# Side-chain edits at a nanobody interface with 5-formyltetrahydrofolate cyclo-ligase

Covering an exposed hydrophobic side chain is favorable, but stripping water from a neighboring polar group is costly unless a new partner replaces it. The site considered here, on 5-formyltetrahydrofolate cyclo-ligase from Alphaproteobacteria, poses both problems at once: its loops and short stretches of helix and strand mix aliphatic and aromatic residues with amides, charges and backbone groups. The binder is a 123-residue nanobody (VHH). All structures and binding outcomes below are computed predictions, with no experimental measurements behind them.

Target sequence: MGMNLQNISDKKKSLRKTAIQERELTSKYKRDKFATKLVNISHHYLSDGAIIAGYYPIKTELDIMPLMKHLSIVGHKILLPCITDSKILEFRDWDINKAILTQNIYAIPEPIEGQLLIPDYVYVPALLYDKNKYRLGYGGGFYDATIDYYRKNFSTKFIGVCYPANIKNNIYHEKHDQKVDFVIDLGKKYIID

Starting nanobody sequence: QVQLVETGGGLVQAGGSLRLSCVASGGTFSRYNMGWFRQAPGKERDFVAGILATNDRPYYQDSVKGRFTISRDNAKNTVYLQMNSLKPEDTAVYYCKAFSPPRRPGEPPIDVWGRGTLVTVSS

The two are predicted to dock like this:
Amino acid sequence: MGMNLQNISDKKKSLRKTAIQERELTSKYKRDKFATKLVNISHHYLSDGAIIAGYYPIKTELDIMPLMKHLSIVGHKILLPCITDSKILEFRDWDINKAILTQNIYAIPEPIEGQLLIPDYVYVPALLYDKNKYRLGYGGGFYDATIDYYRKNFSTKFIGVCYPANIKNNIYHEKHDQKVDFVIDLGKKYIID
Amino acid sequence: QVQLVETGGGLVQAGGSLRLSCVASGGTFSRYNMGWFRQAPGKERDFVAGILATNDRPYYQDSVKGRFTISRDNAKNTVYLQMNSLKPEDTAVYYCKAFSPPRRPGEPPIDVWGRGTLVTVSS
């Protein structure tokens, strides 16, 4: 890759715009079908009784809510991310049926109560994933900082999720960009490892 | 700044027990998350157990759950790893780590390792 940092930044911005447009074309029927597929594949890779961080889906993100409800029912503890000043996300226990959420400075719901916990697994939303498990997010840098911190200090595994159309062969990445541990390919019902 | 010294390593037969200690000096011990990591020959350093500063909640790698117990004593600036039902695959150099993300803008993170202590489990 012969691009400098400014050219990489411009290419990433263009890719984000395209990925957002493609995601808006995914019908509600397909979105609901992928949400169900995510539930069905989850037992293949999760340890019993694990502490699992999801995310609150916004706009056209893959709807992880059915998965989080299922995982809670079968005995997992569910967390949601909370932003911090250091860009390293914290994760709070969330009772999916009762707990109150408040919007953070990015208008993303997060829990105001619940114990801070270290997850065994974190589902990581992104606009794009590639076959090498790099992602393209919204550009805030929170998941890169978070993956780096938790990987250094704990045994947390990071699971990439997006729509199958948003899995590419190769996307641009920089030295500080972090791979996830697995990417779920809902189109082919298998795990990119 | 913060310095960490591990003790308690040694040779033990499979099925036996050891207790590792890690004494911290410098800084404010109660601020630190504490962890134990291990490095087997030819392998990378791997997480074993952690304990948070905020609530003393322990975290364990799956392979040691039920056999190892991490605890901390803030009065003695010490974190412990009680290792029971030891197996040959637990053989490694065990490292203590103190870590914390920054709490305020501009504050440096804590990210400090001990020297390590060797644990050998014979079959």

Residues are numbered sequentially along each chain, not by an antibody scheme. In the starting model, the nanobody's second complementarity-determining region (CDR2) lies against the target loop containing Leu117 and Ile118. CDR3 and framework residues Phe37 and Phe47 cover the target segment from Tyr149 to Ser155. Each step makes one edit to the baseline, meaning the best design so far.

## 1. Y59S

With Y59S introduced, the predicted affinity of the binder for the target holds about steady. In CDR2, Tyr59 rests against target Ile118 and hydrogen-bonds to its backbone. Serine keeps the contact but loses the bond. Elsewhere, binder Asn33 gains a hydrogen bond to target Tyr149, while binder Leu52 and Phe99 gain contacts with target Leu117 and Tyr149, respectively. Either these offset the loss or the tyrosine contributes little. The baseline keeps Tyr59.

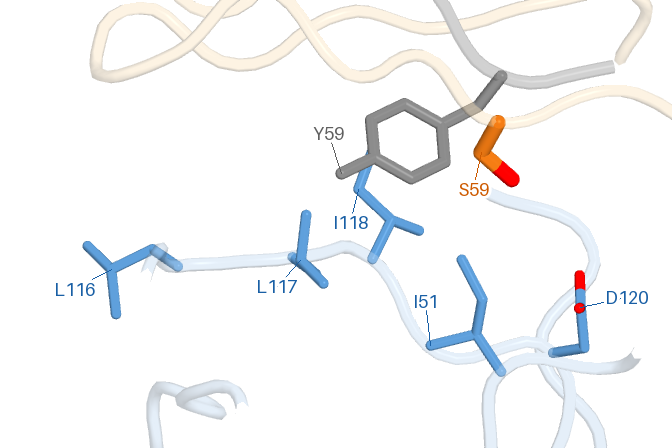
Y59S beside target Leu117, Ile118 and Asp120, with the old side chain in gray, the new one in orange and target residues in blue. In every panel, a dashed line is a polar contact in that particular model; some don't hold up in repeat predictions, and the text doesn't count them.

## 2. L52F

The L52F variant looks, in the prediction, like a much worse binder than the baseline. Leu52 of CDR2 nestles against target Ile118 and Phe154, whereas phenylalanine yields no reliable model of the complex. Both residues are hydrophobic, so the likely difficulty is shape: a rigid, flat ring may not fit where a branched aliphatic chain does.

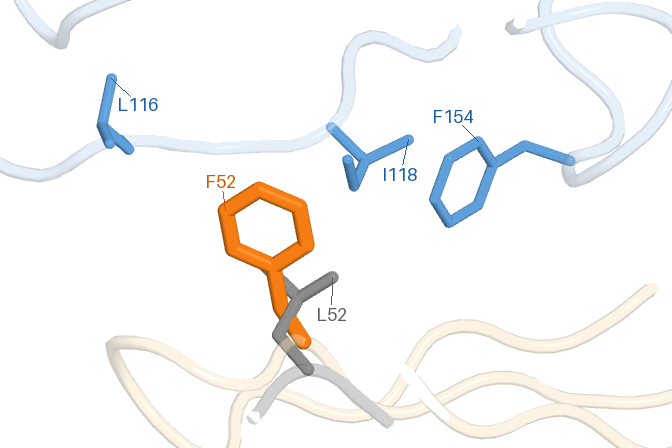
L52F with target Leu116, Ile118 and Phe154.

## 3. L52Y

The modelled interface with the target after L52Y is plausibly far less stable. Leucine's contacts with target Ile118 and Phe154 again give way to an uncertain binding arrangement. Tyrosine adds a hydroxyl near nonpolar groups, but phenylalanine fares badly without one, which points to the ring as the shared problem. Leu52 stays.

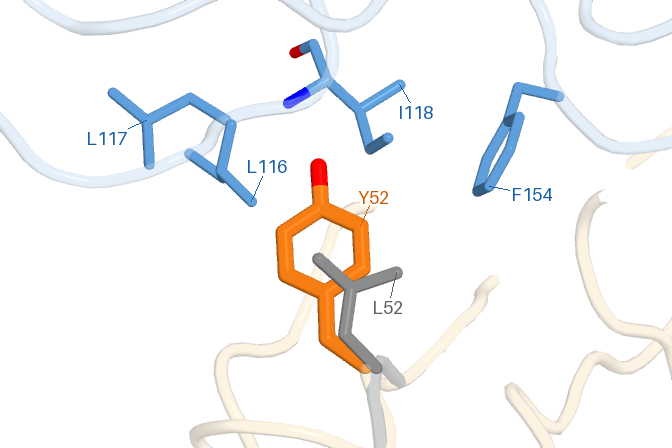
L52Y, overlaid on the baseline pose, with target Leu116, Leu117, Ile118 and Phe154.

## 4. T54V

What the T54V variant does to predicted binding, relative to the baseline, is improve it. Thr54 of CDR2 has no persistent contact with the target, and valine just grazes target Leu116. Replacing a hydroxyl with a methyl preserves the branched shape and probably suits a leucine neighbor better, although so light a contact may not explain the whole gain. T54V joins the baseline.

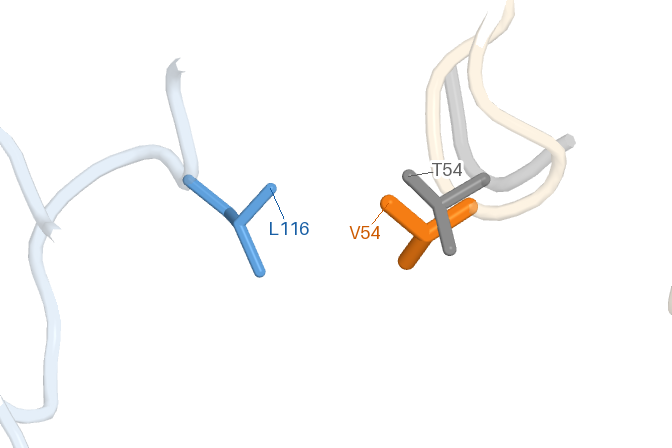
T54V next to target Leu116.

## 5. P102L

With P102L introduced, the computed affinity falls sharply. Pro102 of CDR3 sits against Ser86 in a target loop, and the leucine variant cannot be placed on the target with confidence. Proline restricts backbone rotation, so the edit may loosen CDR3 as well as push a longer side chain into limited space. Pro102 is retained.

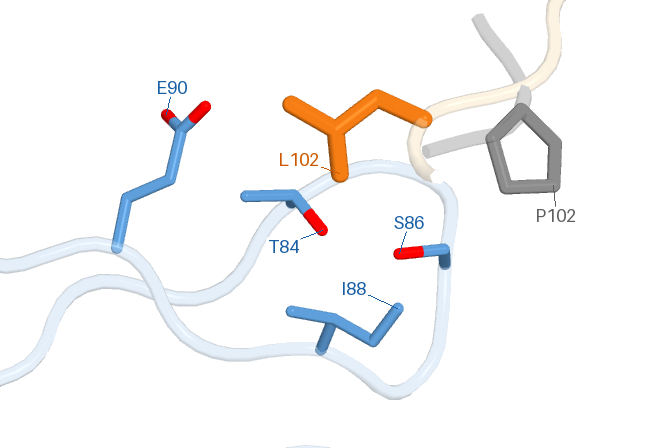
P102L with target Thr84, Ser86, Ile88 and Glu90.

## 6. R57K

The R57K variant is expected to be a worse binder than the baseline. Arg57 of CDR2 lies along target Leu117, whereas lysine touches Gln115 instead. Binder Phe47 also loses its contact with target Asn153. Because the charge is unchanged, the result suggests that arginine's reach and broad guanidinium group matter here. Arg57 is kept.

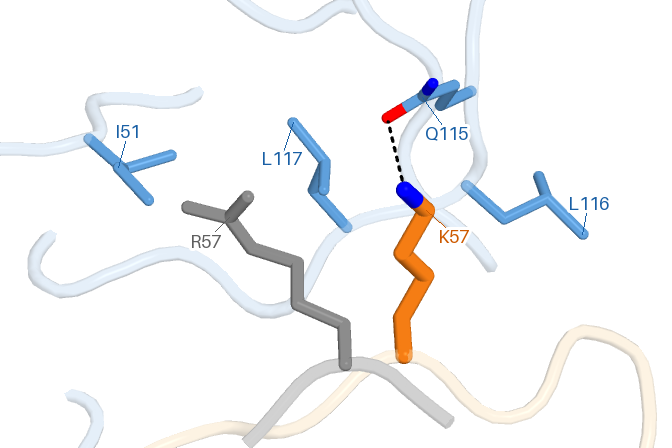
R57K with target Gln115, Leu116 and Leu117.

## 7. K97Y

The predicted interface after K97Y is plausibly much less stable. Lys97, at the base of CDR3, donates hydrogen bonds to target Asn153 and to the backbone of target Lys152. No dependable pose emerges with tyrosine. These target residues lie at the end of a helix, where exposed carbonyls generally welcome an ammonium group, and a stiff phenol is probably a poor substitute. The edit is dropped.

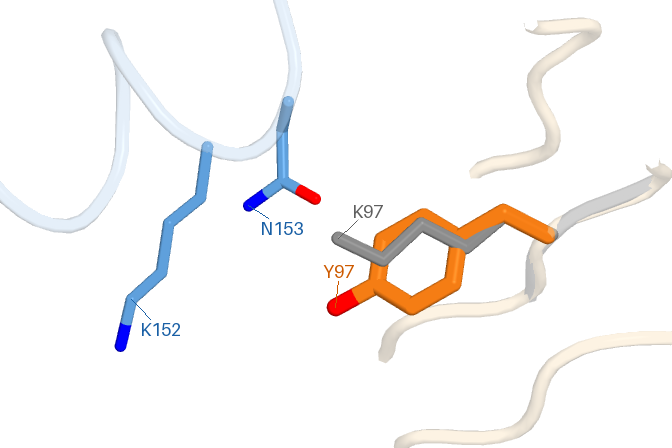
K97Y, overlaid on the baseline pose, with target Lys152 and Asn153.

## 8. P101W

The modelled effect of P101W on binding, relative to the baseline, is to reduce it. Pro101 of CDR3 contacts target Tyr149. Tryptophan keeps that contact and extends to target Leu116 and Ile118, while the backbone of binder Ser100 gains a hydrogen bond to Tyr149 and binder Pro102 settles against the same residue. These added contacts do not explain the decline. Lost proline rigidity, or strain from accommodating the indole, may outweigh them. Pro101 remains.

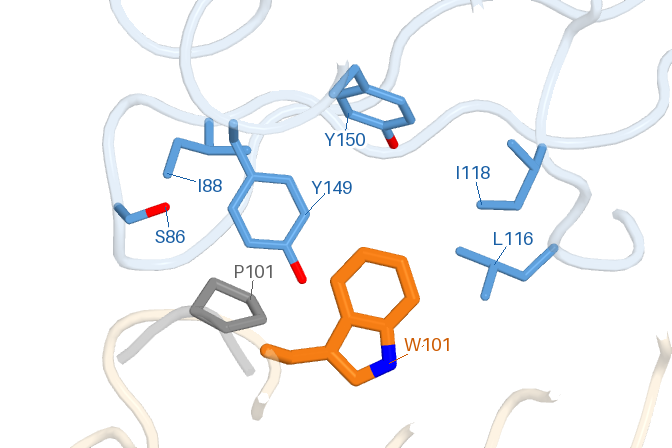
P101W with target Ile88, Leu116, Ile118 and Tyr149.

## 9. N33F

With N33F introduced, the expected affinity drops steeply. In the baseline, Asn33 of CDR1 hydrogen-bonds to target Tyr149. With phenylalanine, the binder's position becomes uncertain. An aromatic partner for a tyrosine is chemically reasonable, but this ring cannot reproduce the hydrogen bond and probably crowds a space suited to a small amide. Asn33 is kept.

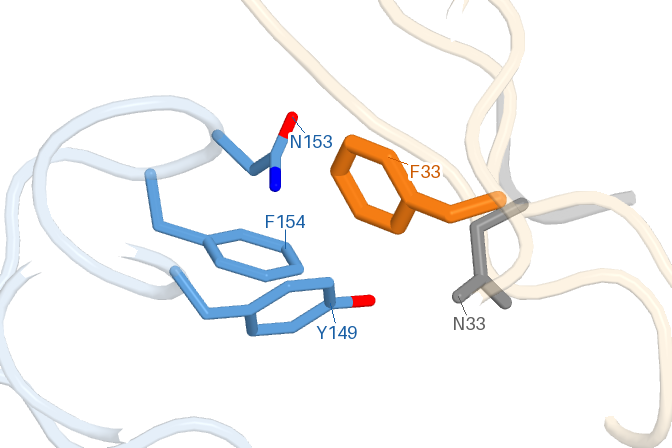
N33F, overlaid on the baseline pose, with target Tyr149, Asn153 and Phe154.

## 10. K97A

The K97A variant is predicted to bind far worse than the baseline. Alanine cannot supply the hydrogen bonds that Lys97 makes to target Asn153 and the Lys152 backbone, and no convincing complex forms in the model. Since both a small and a bulky replacement fare badly, crowding alone is an unlikely explanation. The long, positively charged donor itself appears to be needed, and it stays.

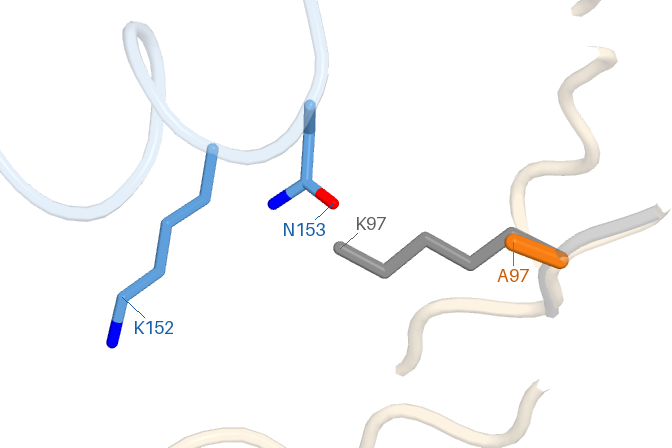
K97A, overlaid on the baseline pose, with target Lys152 and Asn153.

## 11. F99D

The computed interface after F99D is plausibly far less stable. Phe99 of CDR3 is bedded against target Tyr149, Asn153 and Phe154, while the aspartate variant has no well-defined pose. The edit removes a broad nonpolar surface and puts a carboxylate beside aromatic rings, where shedding its water is probably costly. It is not carried forward.

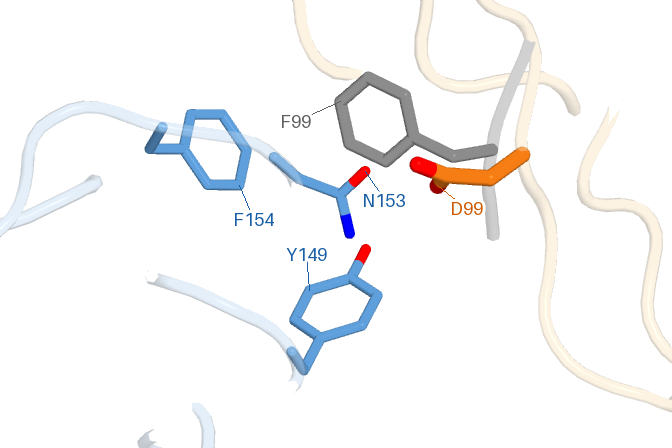
F99D, overlaid on the baseline pose, with target Tyr149, Asn153 and Phe154.

## 12. F99A

What F99A does to predicted binding is reduce it greatly. Alanine removes the ring that covers target Tyr149, Asn153 and Phe154, and the model again fails to settle on an arrangement. No charge is introduced this time, so the loss of the phenyl group seems sufficient to account for both results at this position. Phe99 is retained.

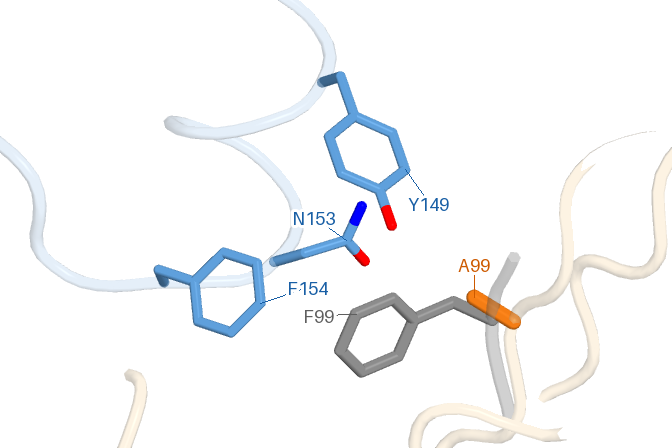
F99A, overlaid on the baseline pose, with target Tyr149, Asn153 and Phe154.

## 13. Y59K

With Y59K introduced, the predicted affinity rises substantially. Lysine gives up the hydrogen bond from Tyr59 to the target Ile118 backbone but still lies against that residue. It also reaches target Asp120, forming a salt bridge, and hydrogen-bonds to the backbone of target Phe154. Its chemistry appears well matched, with a hydrocarbon stem for the isoleucine and a charged tip for the oxygens beyond, a combination that neither tyrosine nor serine offers.

Other contacts shift too. Binder Leu52 trades target Phe154 for Leu116 and Leu117, binder Val54 closes onto Leu116, and binder Lys97 loses its bond to the target Lys152 backbone. The baseline now carries T54V and Y59K.

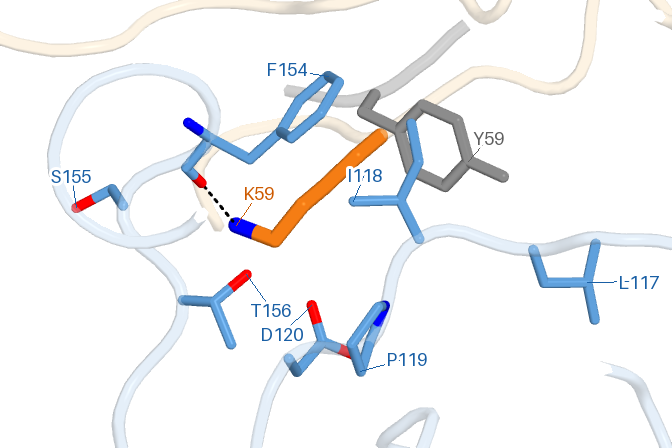
Y59K with target Ile118, Asp120 and Phe154.

## 14. K59R

The K59R variant looks, by computation, like a much worse binder than the baseline. Lys59 engages target Ile118, Asp120 and the Phe154 backbone, but arginine gives no trustworthy pose. Positive charge alone therefore seems insufficient. The larger, planar guanidinium may not fit where lysine's compact tip meets both the carboxylate and the backbone. Lys59 stays.

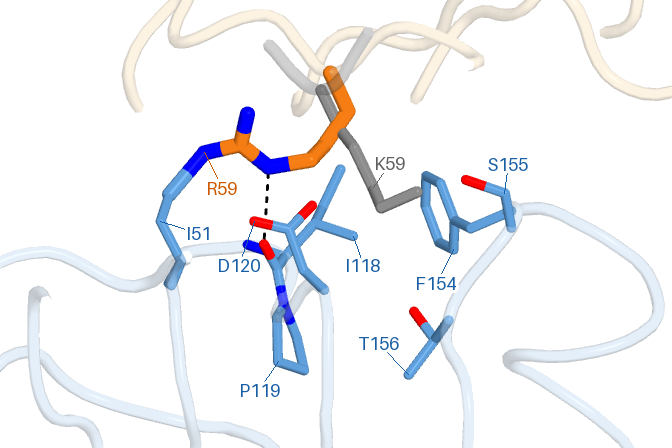
K59R with target Ile118, Asp120 and Phe154.

## 15. S100V

The modelled interface after S100V is plausibly much less stable. Ser100 of CDR3 only brushes target Tyr149, yet valine leaves the placement of the binder unresolved. That faint contact does not explain so large an effect. One possibility is that a β-branched residue distorts the loop between binder Phe99 and the following prolines. Ser100 is kept.

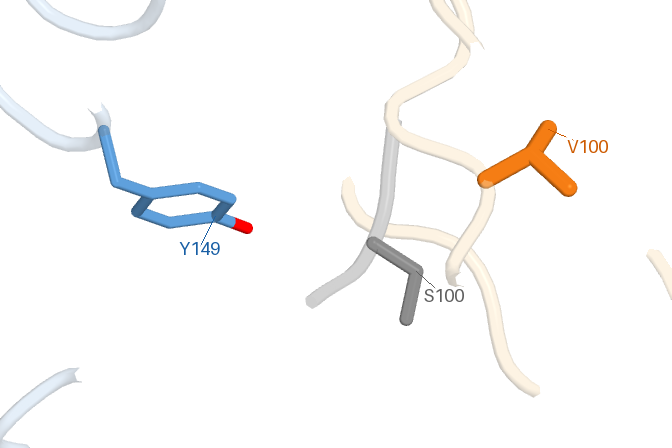
S100V, overlaid on the baseline pose, with target Tyr149.

## 16. N55D

The expected effect of N55D on binding is a large reduction. Asn55 of CDR2 hydrogen-bonds to the backbone of target Leu116, and the aspartate variant has no reliably predicted complex. The side chains are nearly the same size, but aspartate lacks the amide donor. If the partner is the backbone carbonyl, the edit turns an attraction into a repulsion. Asn55 remains.

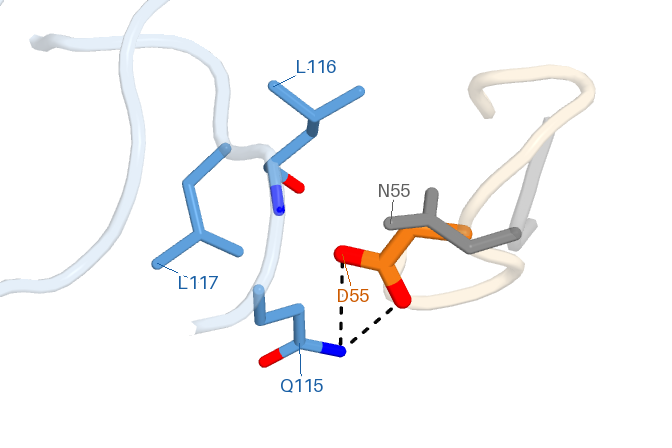
N55D with target Gln115, Leu116 and Leu117.

## 17. E107L

With E107L introduced, the computed affinity rises. Neither glutamate nor leucine at this CDR3 position makes lasting contact with the target, so the effect is presumably indirect, perhaps through loop conformation or the removal of a negative charge. The backbones of binder Ser100 and Pro102 gain hydrogen bonds to target Tyr149 and Thr84, respectively. Binder Arg57 gains contact with target Gln115, while binder Pro101 leaves Tyr149. E107L joins the baseline.

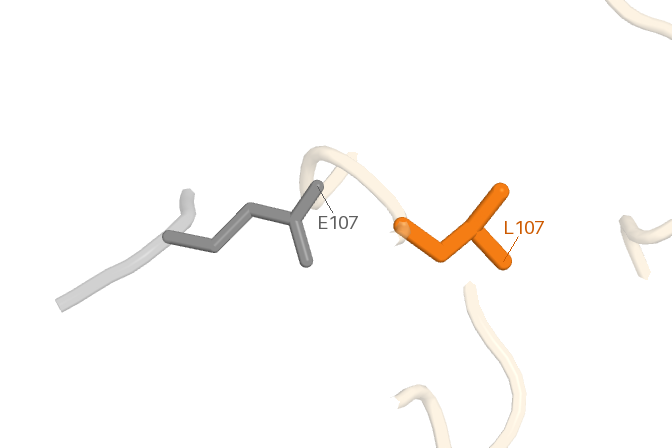
E107L, with the previous binder overlaid on the new pose and no target residue near enough to be drawn.

## The resulting design

The best design combines T54V, Y59K and E107L. It is predicted to bind far better than the starting nanobody, and its interface is modelled with confidence.

Final nanobody sequence: QVQLVETGGGLVQAGGSLRLSCVASGGTFSRYNMGWFRQAPGKERDFVAGILAVNDRPKYQDSVKGRFTISRDNAKNTVYLQMNSLKPEDTAVYYCKAFSPPRRPGLPPIDVWGRGTLVTVSS

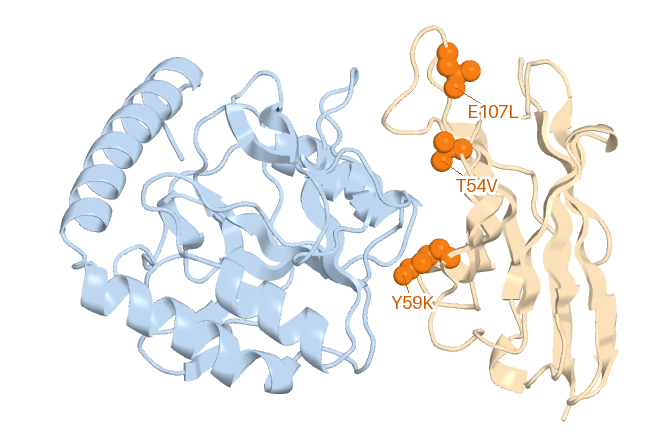
The complete final complex, with the target in pale blue, the binder in pale orange and the side chains changed from the start as orange spheres.

## What the target wants from a binder

Along the target loop from Gln115 to Asp120, the predictions favor modest aliphatic side chains flanked by well-placed donors. Binder Leu52 covers Ile118, Val54 meets Leu116, Asn55 bonds to the Leu116 backbone, and Arg57 spans Gln115 and Leu117. Lysine at binder position 59 crosses Ile118 to pair with Asp120 and gives the largest predicted gain.

Around target Tyr149 to Phe154, they favor a phenyl ring at binder position 99, a small amide at 33 for Tyr149, and lysine at 97 for Asn153. In CDR3, Ser100, Pro101 and Pro102 are each preferred to the larger replacement tried, and leucine is preferred to glutamate at 107, away from the interface.

Other contacts in the final model are untested by edits. Framework Phe37 and Phe47 lie against target Asn153, with Phe47 extending to Phe154 and Ser155. Binder Arg103 and Asp111 form salt bridges with target Glu90 and Lys152, respectively, although Arg103 also sits near the like charge of target Arg92.

The predictions disfavor aromatic rings at binder positions 33, 52, 97 and 101, truncation at 97 or 99, and carboxylates at 55 or 99. They also disfavor treating lysine and arginine as interchangeable: position 57 prefers arginine and position 59 prefers lysine, so the shape of a side chain appears to matter along with its charge.